Student: The target is a bacterial protein containing a DUF2132 domain: MTAAQPKNPLHGLTLERIVTDLVACFGWAGLGRRIDIRCFNHEPSIASSLKFLRRTPWAREQVEALYLDTLRAAARPGAATDPDTPRSTPNT

The starting binder is a nanobody, numbered sequentially along its chain: QVQLQESGGGTVQPGGSLKLSCSAAPESGSSIAIMGWFRQAPGQEREFVAGIFWNSGYTYYADSVKGRFTISRDNAMNAVYLQMNSVKAEDTAVYYCAAILVRKRGGVHVLYKYWGQGTQVTVSS

The two are predicted to dock like this:
Amino acid sequence: MTAAQPKNPLHGLTLERIVTDLVACFGWAGLGRRIDIRCFNHEPSIASSLKFLRRTPWAREQVEALYLDTLRAAARPGAATDPDTPRSTPNT
Amino acid sequence: QVQLQESGGGTVQPGGSLKLSCSAAPESGSSIAIMGWFRQAPGQEREFVAGIFWNSGYTYYADSVKGRFTISRDNAMNAVYLQMNSVKAEDTAVYYCAAILVRKRGGVHVLYKYWGQGTQVTVSS
């Protein structure tokens, strides 16, 4: 499992921006539930995440896949996008 | 409950331009995470057109519209726009606005997905 970064749909987008957007969307807790790696679940920060992801291609691939899935999922009707949603309103 | 208000649909000639608008009214304590557009032509499945991550402004387009359509946002108005240029007959569809909003509750991000009712775009000569 190797990271294929240069020629993917995320060309021109830095890993820092990807992680920043995902944290803004899900929070660290939500991100860590979706991608269960230590840097998201144990005293997370942008800096520590970038350090780990830059040397860990399989984790980087999951982060990038989640980014694209999240953006494309906004355009699809139906299922809740966050299974850790504590709000128990009309979607039940 | 957030409502998405779409506008700007109509009839346009091939090669012409049209601009779609969509605004959201987030409840207090919510913020927009993502907004985007998708479309559905008769007898076809709904397809993604364009999306924007609200915080960064990163935009992403379906291959079929890349280079012809531009998604943009207005943070103050909570609005997203789709500038459609060089339109083709194949762009005829109902265009839907979509949004994901986030509310923070005790360190937990709660996501809400919303959809507009659609606006018709017809490309005819």

Where does it sit?

Tutor: Against target helices bearing D21, C25, Y67 and L71, and their neighbouring loops. All structures and outcomes here are computed, with no experimental check. Each variant makes one edit to the template, the best binder so far.

Student: In CDR3, K113 hydrogen-bonds to the target backbone at A73 and R76 and touches T81. Does K113R make a stronger partner?

Tutor: No, an equivalent one is predicted, so lysine stays. Arginine keeps the charge and the hydrogen bonds, though it leaves target T81.

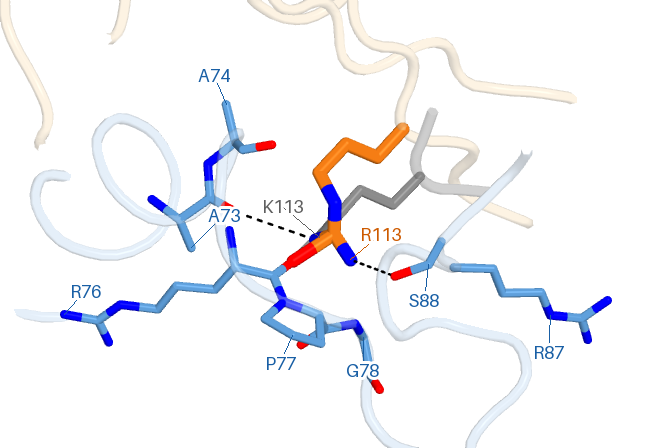
K113R near target A73 and R76, with the old side chain gray, the new one orange and target residues blue. Only one of the repeated predictions is pictured each time, with dashes for its possible hydrogen bonds; some don't hold up in repeat predictions, and the text doesn't count them.

Student: CDR2's F53 rests against target D21, Y67, T70 and L71. Is F53M a gain, loss or wash?

Tutor: A predicted gain, and M53 enters the template. Methionine keeps those contacts except T70, and binder K113 now bonds to the target's A74 backbone. A flexible hydrophobic chain may fit between these helices better than a rigid ring.

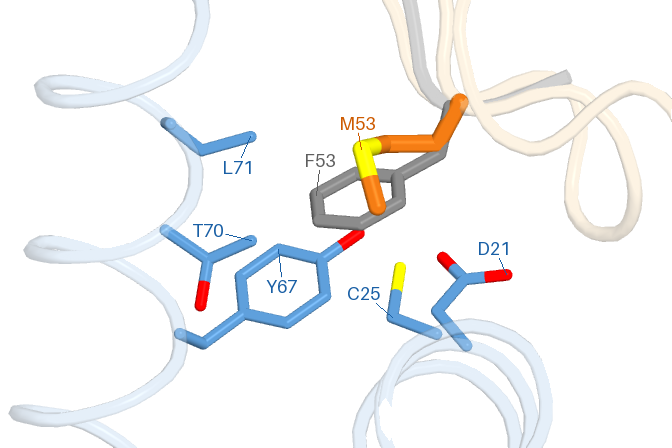
F53M among target D21, Y67, T70 and L71.

Student: K113 now bonds to the target backbone at A74 and R76. What is the verdict on K113R in this template?

Tutor: Very unfavourable; predicted binding drops sharply. The bonds persist, but the binder shifts. The contacts don't explain the drop, though it shows that an edit tolerated in one template can be costly in another.

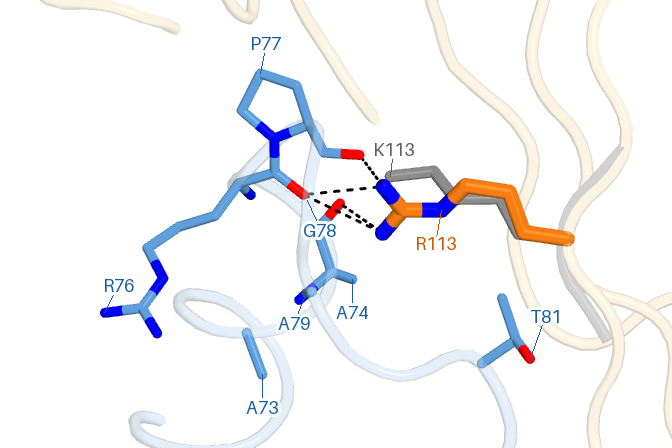
K113R beside target A74 and R76.

Student: Y60 in CDR2 lies on target L71. Does Y60P give a stronger partner?

Tutor: No, a far weaker one in the prediction, with no reliable placement on the target. Proline removes the aromatic ring and constrains the backbone, and either could matter.

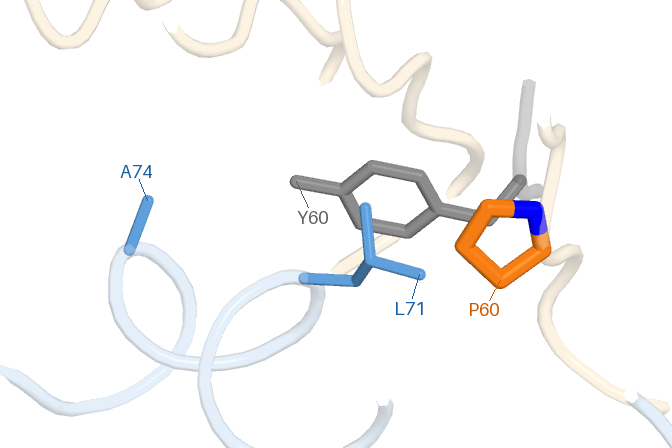
Y60P near target L71 and A74.

Student: CDR3's H109 touches target C25, F26 and G27. Gain, loss or wash for H109F?

Tutor: A large predicted loss, and the binding arrangement becomes uncertain. This helix end may need histidine's smaller, polar ring, since phenylalanine offers no hydrogen bonding.

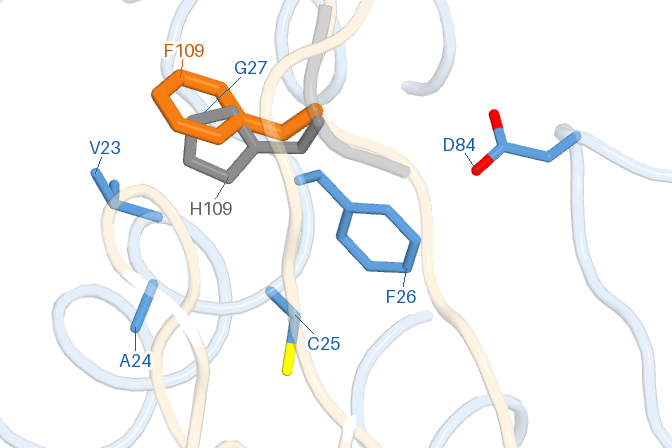
H109F by target C25, F26 and G27.

Student: Returning to Y60 on target L71, how would you judge Y60V?

Tutor: Strongly unfavourable for predicted binding. Valine touches target L71 and R72, but the binder moves, and its K113 loses the bond to target R76. As with proline, the missing ring may be the trouble.

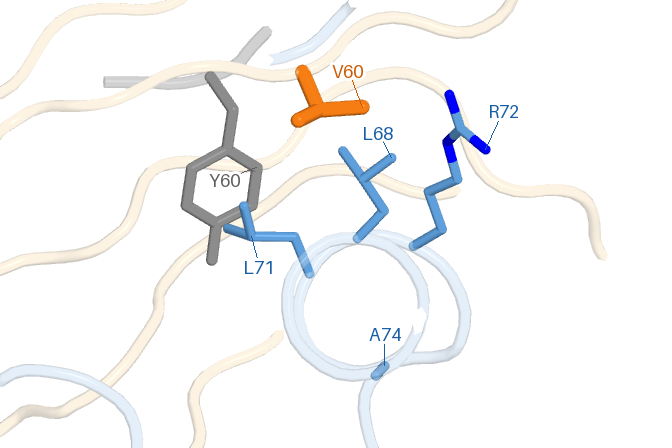
Y60V beside target L71 and R72.

Student: V108 in CDR3 only grazes target R33 and D84. Does V108I strengthen the pairing?

Tutor: No, it is predicted to be equivalent, so valine stays. Isoleucine just brushes target R33, and an extra carbon at this edge probably buries little.

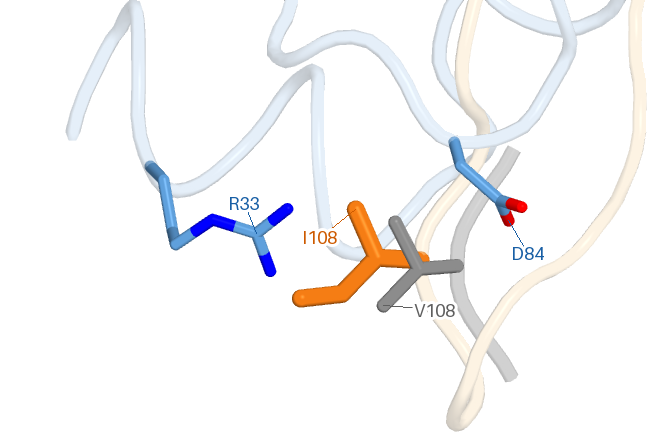
V108I near target R33 and D84.

Student: CDR2's Y58 nestles against target L13, Y67 and L71. Is Y58K a gain, loss or wash?

Tutor: A heavy predicted loss, leaving no dependable pose. That patch is hydrophobic, and lysine probably covers it poorly while bringing a charge that is costly to bury.

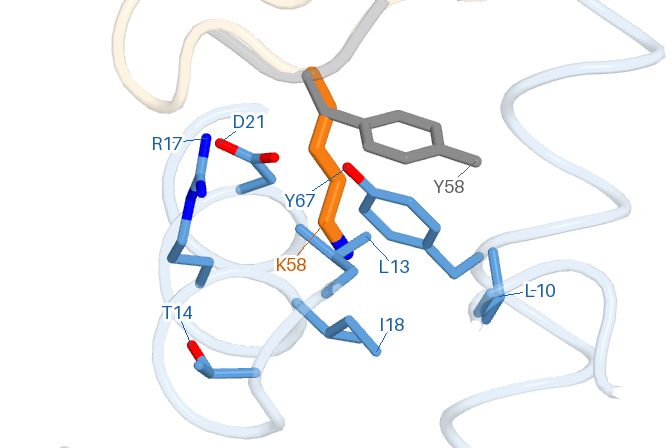
Y58K overlaid on the template's pose, near target L13, R17 and Y67.

Student: I100 in CDR3 contacts target A74. Your verdict on I100V?

Tutor: Neutral; predicted binding is flat, and isoleucine stays. The shorter valine has no consistent target contact and the binder shifts, so that contact seems dispensable.

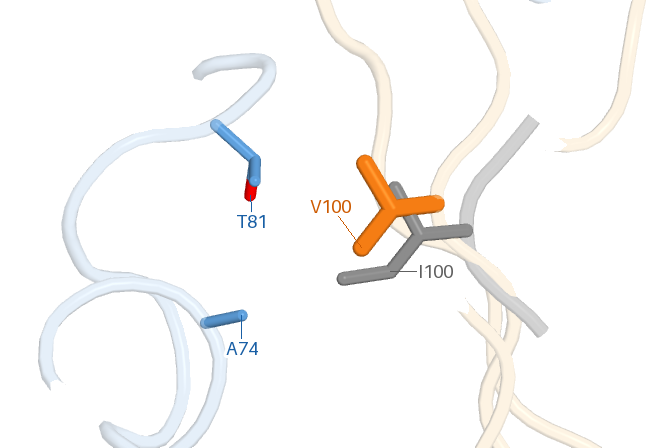
I100V near target A74 and T81.

Student: CDR3's L111 leans on target C25. Is L111Y a stronger partner?

Tutor: No, a weaker one is expected. Tyrosine touches target C25, F26 and D82 and hydrogen-bonds to the C25 and F26 backbone, but binder H109 loses C25. The larger ring may crowd its neighbour, so added contacts need not help.

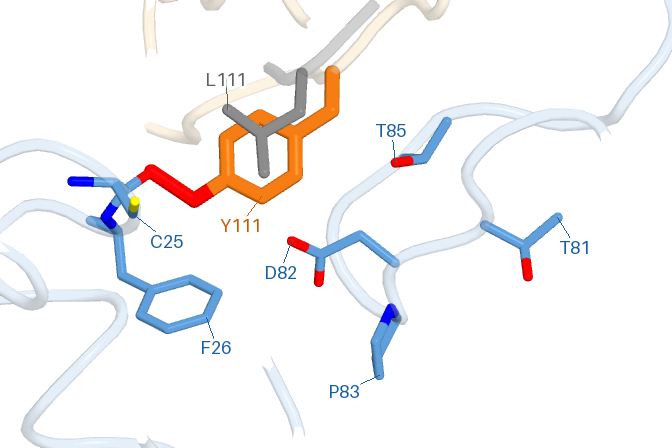
L111Y among target C25, F26 and D82.

Student: S56 in CDR2 sits against target R17. Its backbone hydrogen-bonds to R17 and D21, and its hydroxyl to D21. Gain, loss or wash for S56G?

Tutor: A large loss in the model. Glycine hardly reaches either residue, and the binder moves. Losing the hydroxyl and loosening the loop probably undo a polar anchor.

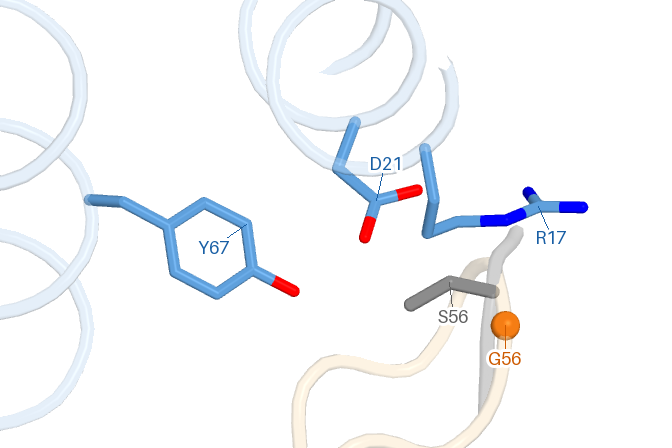
S56G by target R17 and D21.

Student: V110 in CDR3 has no lasting target contact. What verdict for V110H?

Tutor: Neutral, with predicted binding level, so it isn't kept. Histidine finds no steady partner either, although binder L111 picks up target F26 and binder Y112 picks up P83.

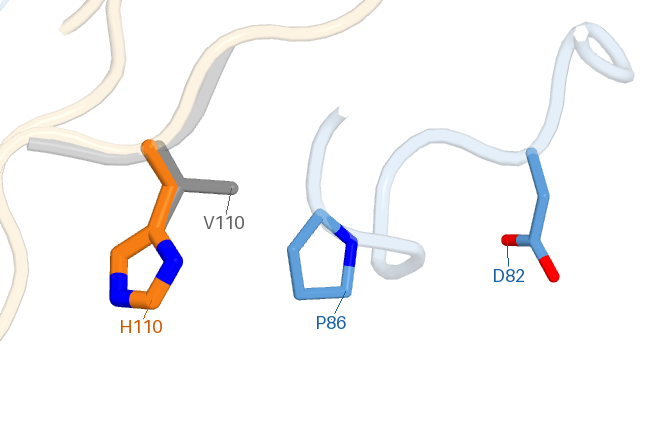
V110H near target D82 and P86.

Student: CDR2's N55 only skims target D21 and A24. Does N55A make a stronger partner?

Tutor: Yes, a stronger one is predicted, and A55 joins M53 in the template. Alanine settles against target D21 as the pose adjusts. Removing an amide that had little to pair with may let the loop sit more snugly.

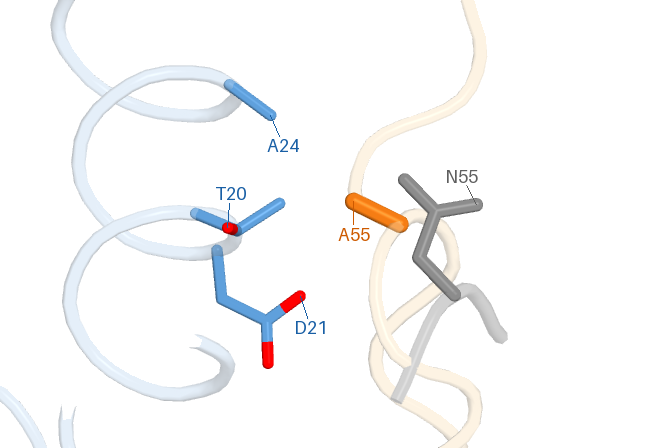
N55A beside target T20, D21 and A24.

Student: V102 in CDR3 lightly brushes target A24 and C25. Is V102I a gain, loss or wash?

Tutor: A predicted wash, so valine remains. Isoleucine stays just as peripheral. Binder H109 gains hydrogen bonds to the backbone of those target residues, without evident benefit.

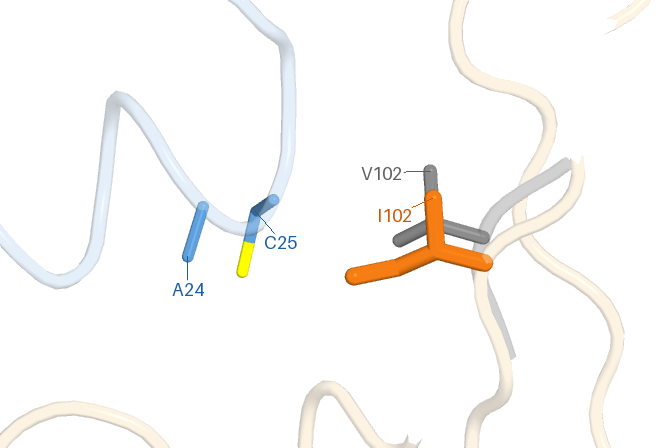
V102I near target A24 and C25.

Student: CDR2's G57 scarcely meets target R17. How do you rate G57E?

Tutor: Neutral; computed binding holds steady, and glycine stays. Opposite charges could attract, but glutamate only grazes the arginine and forms no salt bridge.

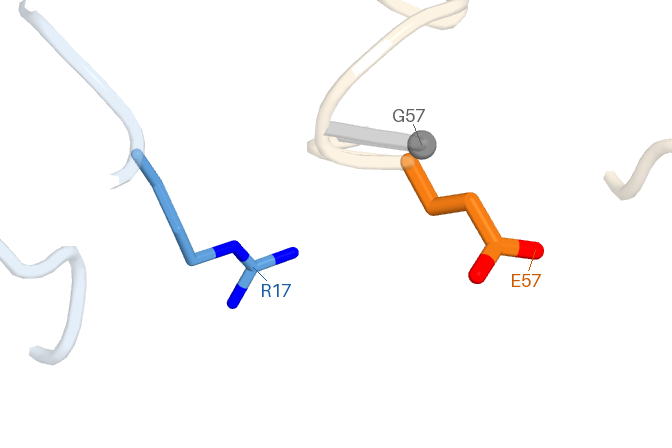
G57E near target R17.

Student: Y60 now touches target M1 and L71. Does Y60L yield a stronger partner?

Tutor: No, a much weaker one is predicted. Leucine meets target L68, L71 and R72, but the binder shifts and its framework F38 leaves target R76 and P77. With proline and valine also faring badly, hydrophobicity alone seems insufficient; tyrosine's shape may set the binder's angle.

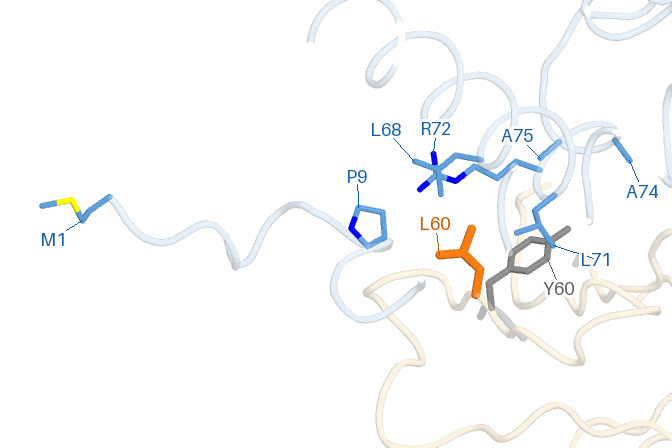
Y60L among target M1, L68, L71 and R72.

Student: S30 in CDR1 makes no regular target contact. Gain, loss or wash for S30G?

Tutor: A wash in the prediction, so serine stays. Glycine makes none either. Unlike at S56, this hydroxyl has no target partner to lose.

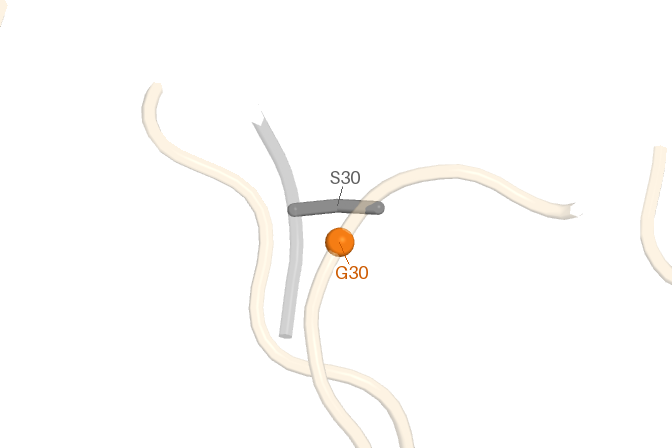
S30G, with no target residue close enough to draw.

Student: CDR3's Y114 rests on target P83. What is the verdict on Y114F?

Tutor: Neutral; expected binding is flat, and tyrosine stays. Phenylalanine leaves target P83 and only skims T81, suggesting that neither the hydroxyl nor that loop contact matters much.

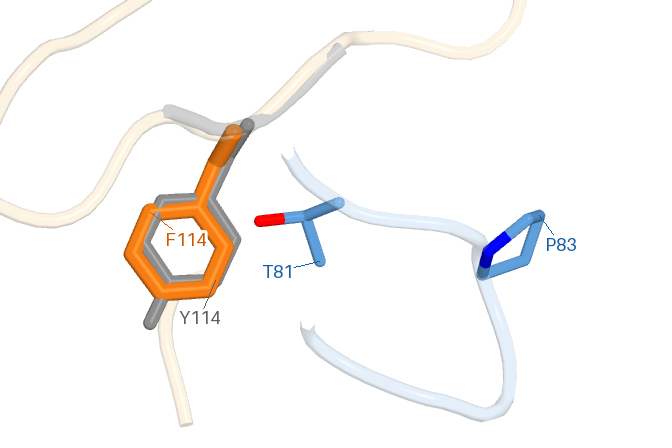
Y114F near target T81 and P83.

Student: I34 in CDR1 touches target A74. Is I34M a stronger partner?

Tutor: No, an equivalent one is predicted, so it isn't adopted. Methionine keeps the same contact, which apparently accepts either hydrophobic shape.

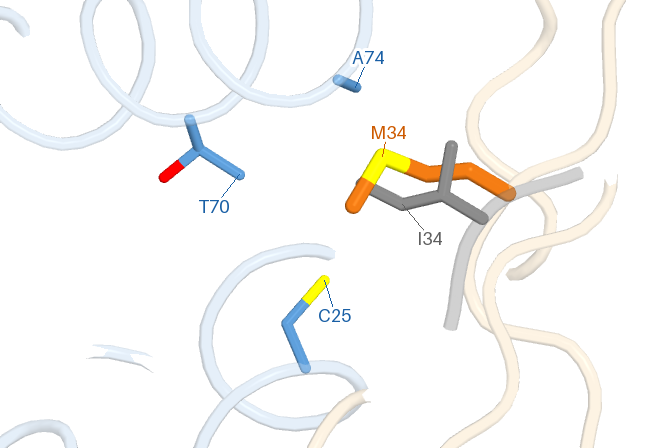
I34M beside target T70 and A74.

Student: Which design is best overall?

Tutor: The one carrying F53M and N55A, predicted to bind far better than the start: QVQLQESGGGTVQPGGSLKLSCSAAPESGSSIAIMGWFRQAPGQEREFVAGIMWASGYTYYADSVKGRFTISRDNAMNAVYLQMNSVKAEDTAVYYCAAILVRKRGGVHVLYKYWGQGTQVTVSS

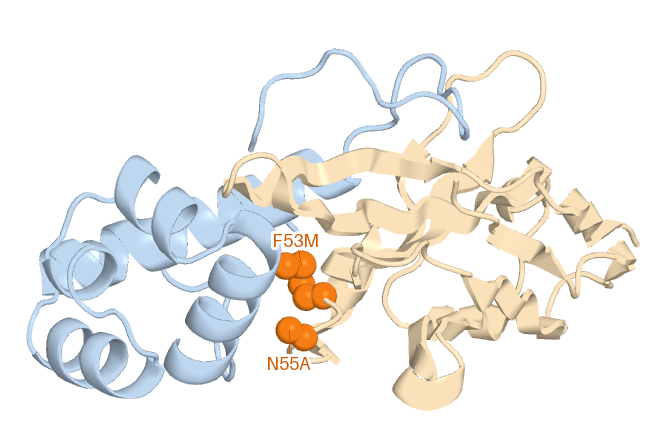
The final complex, with the target pale blue, the binder pale orange and the changed side chains as orange spheres.

Student: So what does this target want from a binder?

Tutor: The predictions favour a closely fitted CDR2: flexible, hydrophobic M53 against target D21, Y67 and L71, small A55 beside D21, and S56 hydrogen-bonding to R17 and D21. They also favour tyrosines at binder positions 58 and 60, covering the hydrophobic surface around target L71.

In CDR3, they favour polar H109 and modestly sized L111 by target C25 and F26, with K113 reaching the backbone of A74 and R76. Binder positions 30, 34, 57, 100, 102, 108, 110 and 114 tolerate the edits tried, without a predicted gain.

They argue against lysine at binder position 58, glycine at 56, non-aromatic replacements at 60, bulkier rings at 109 and 111, and arginine at 113 once M53 is present.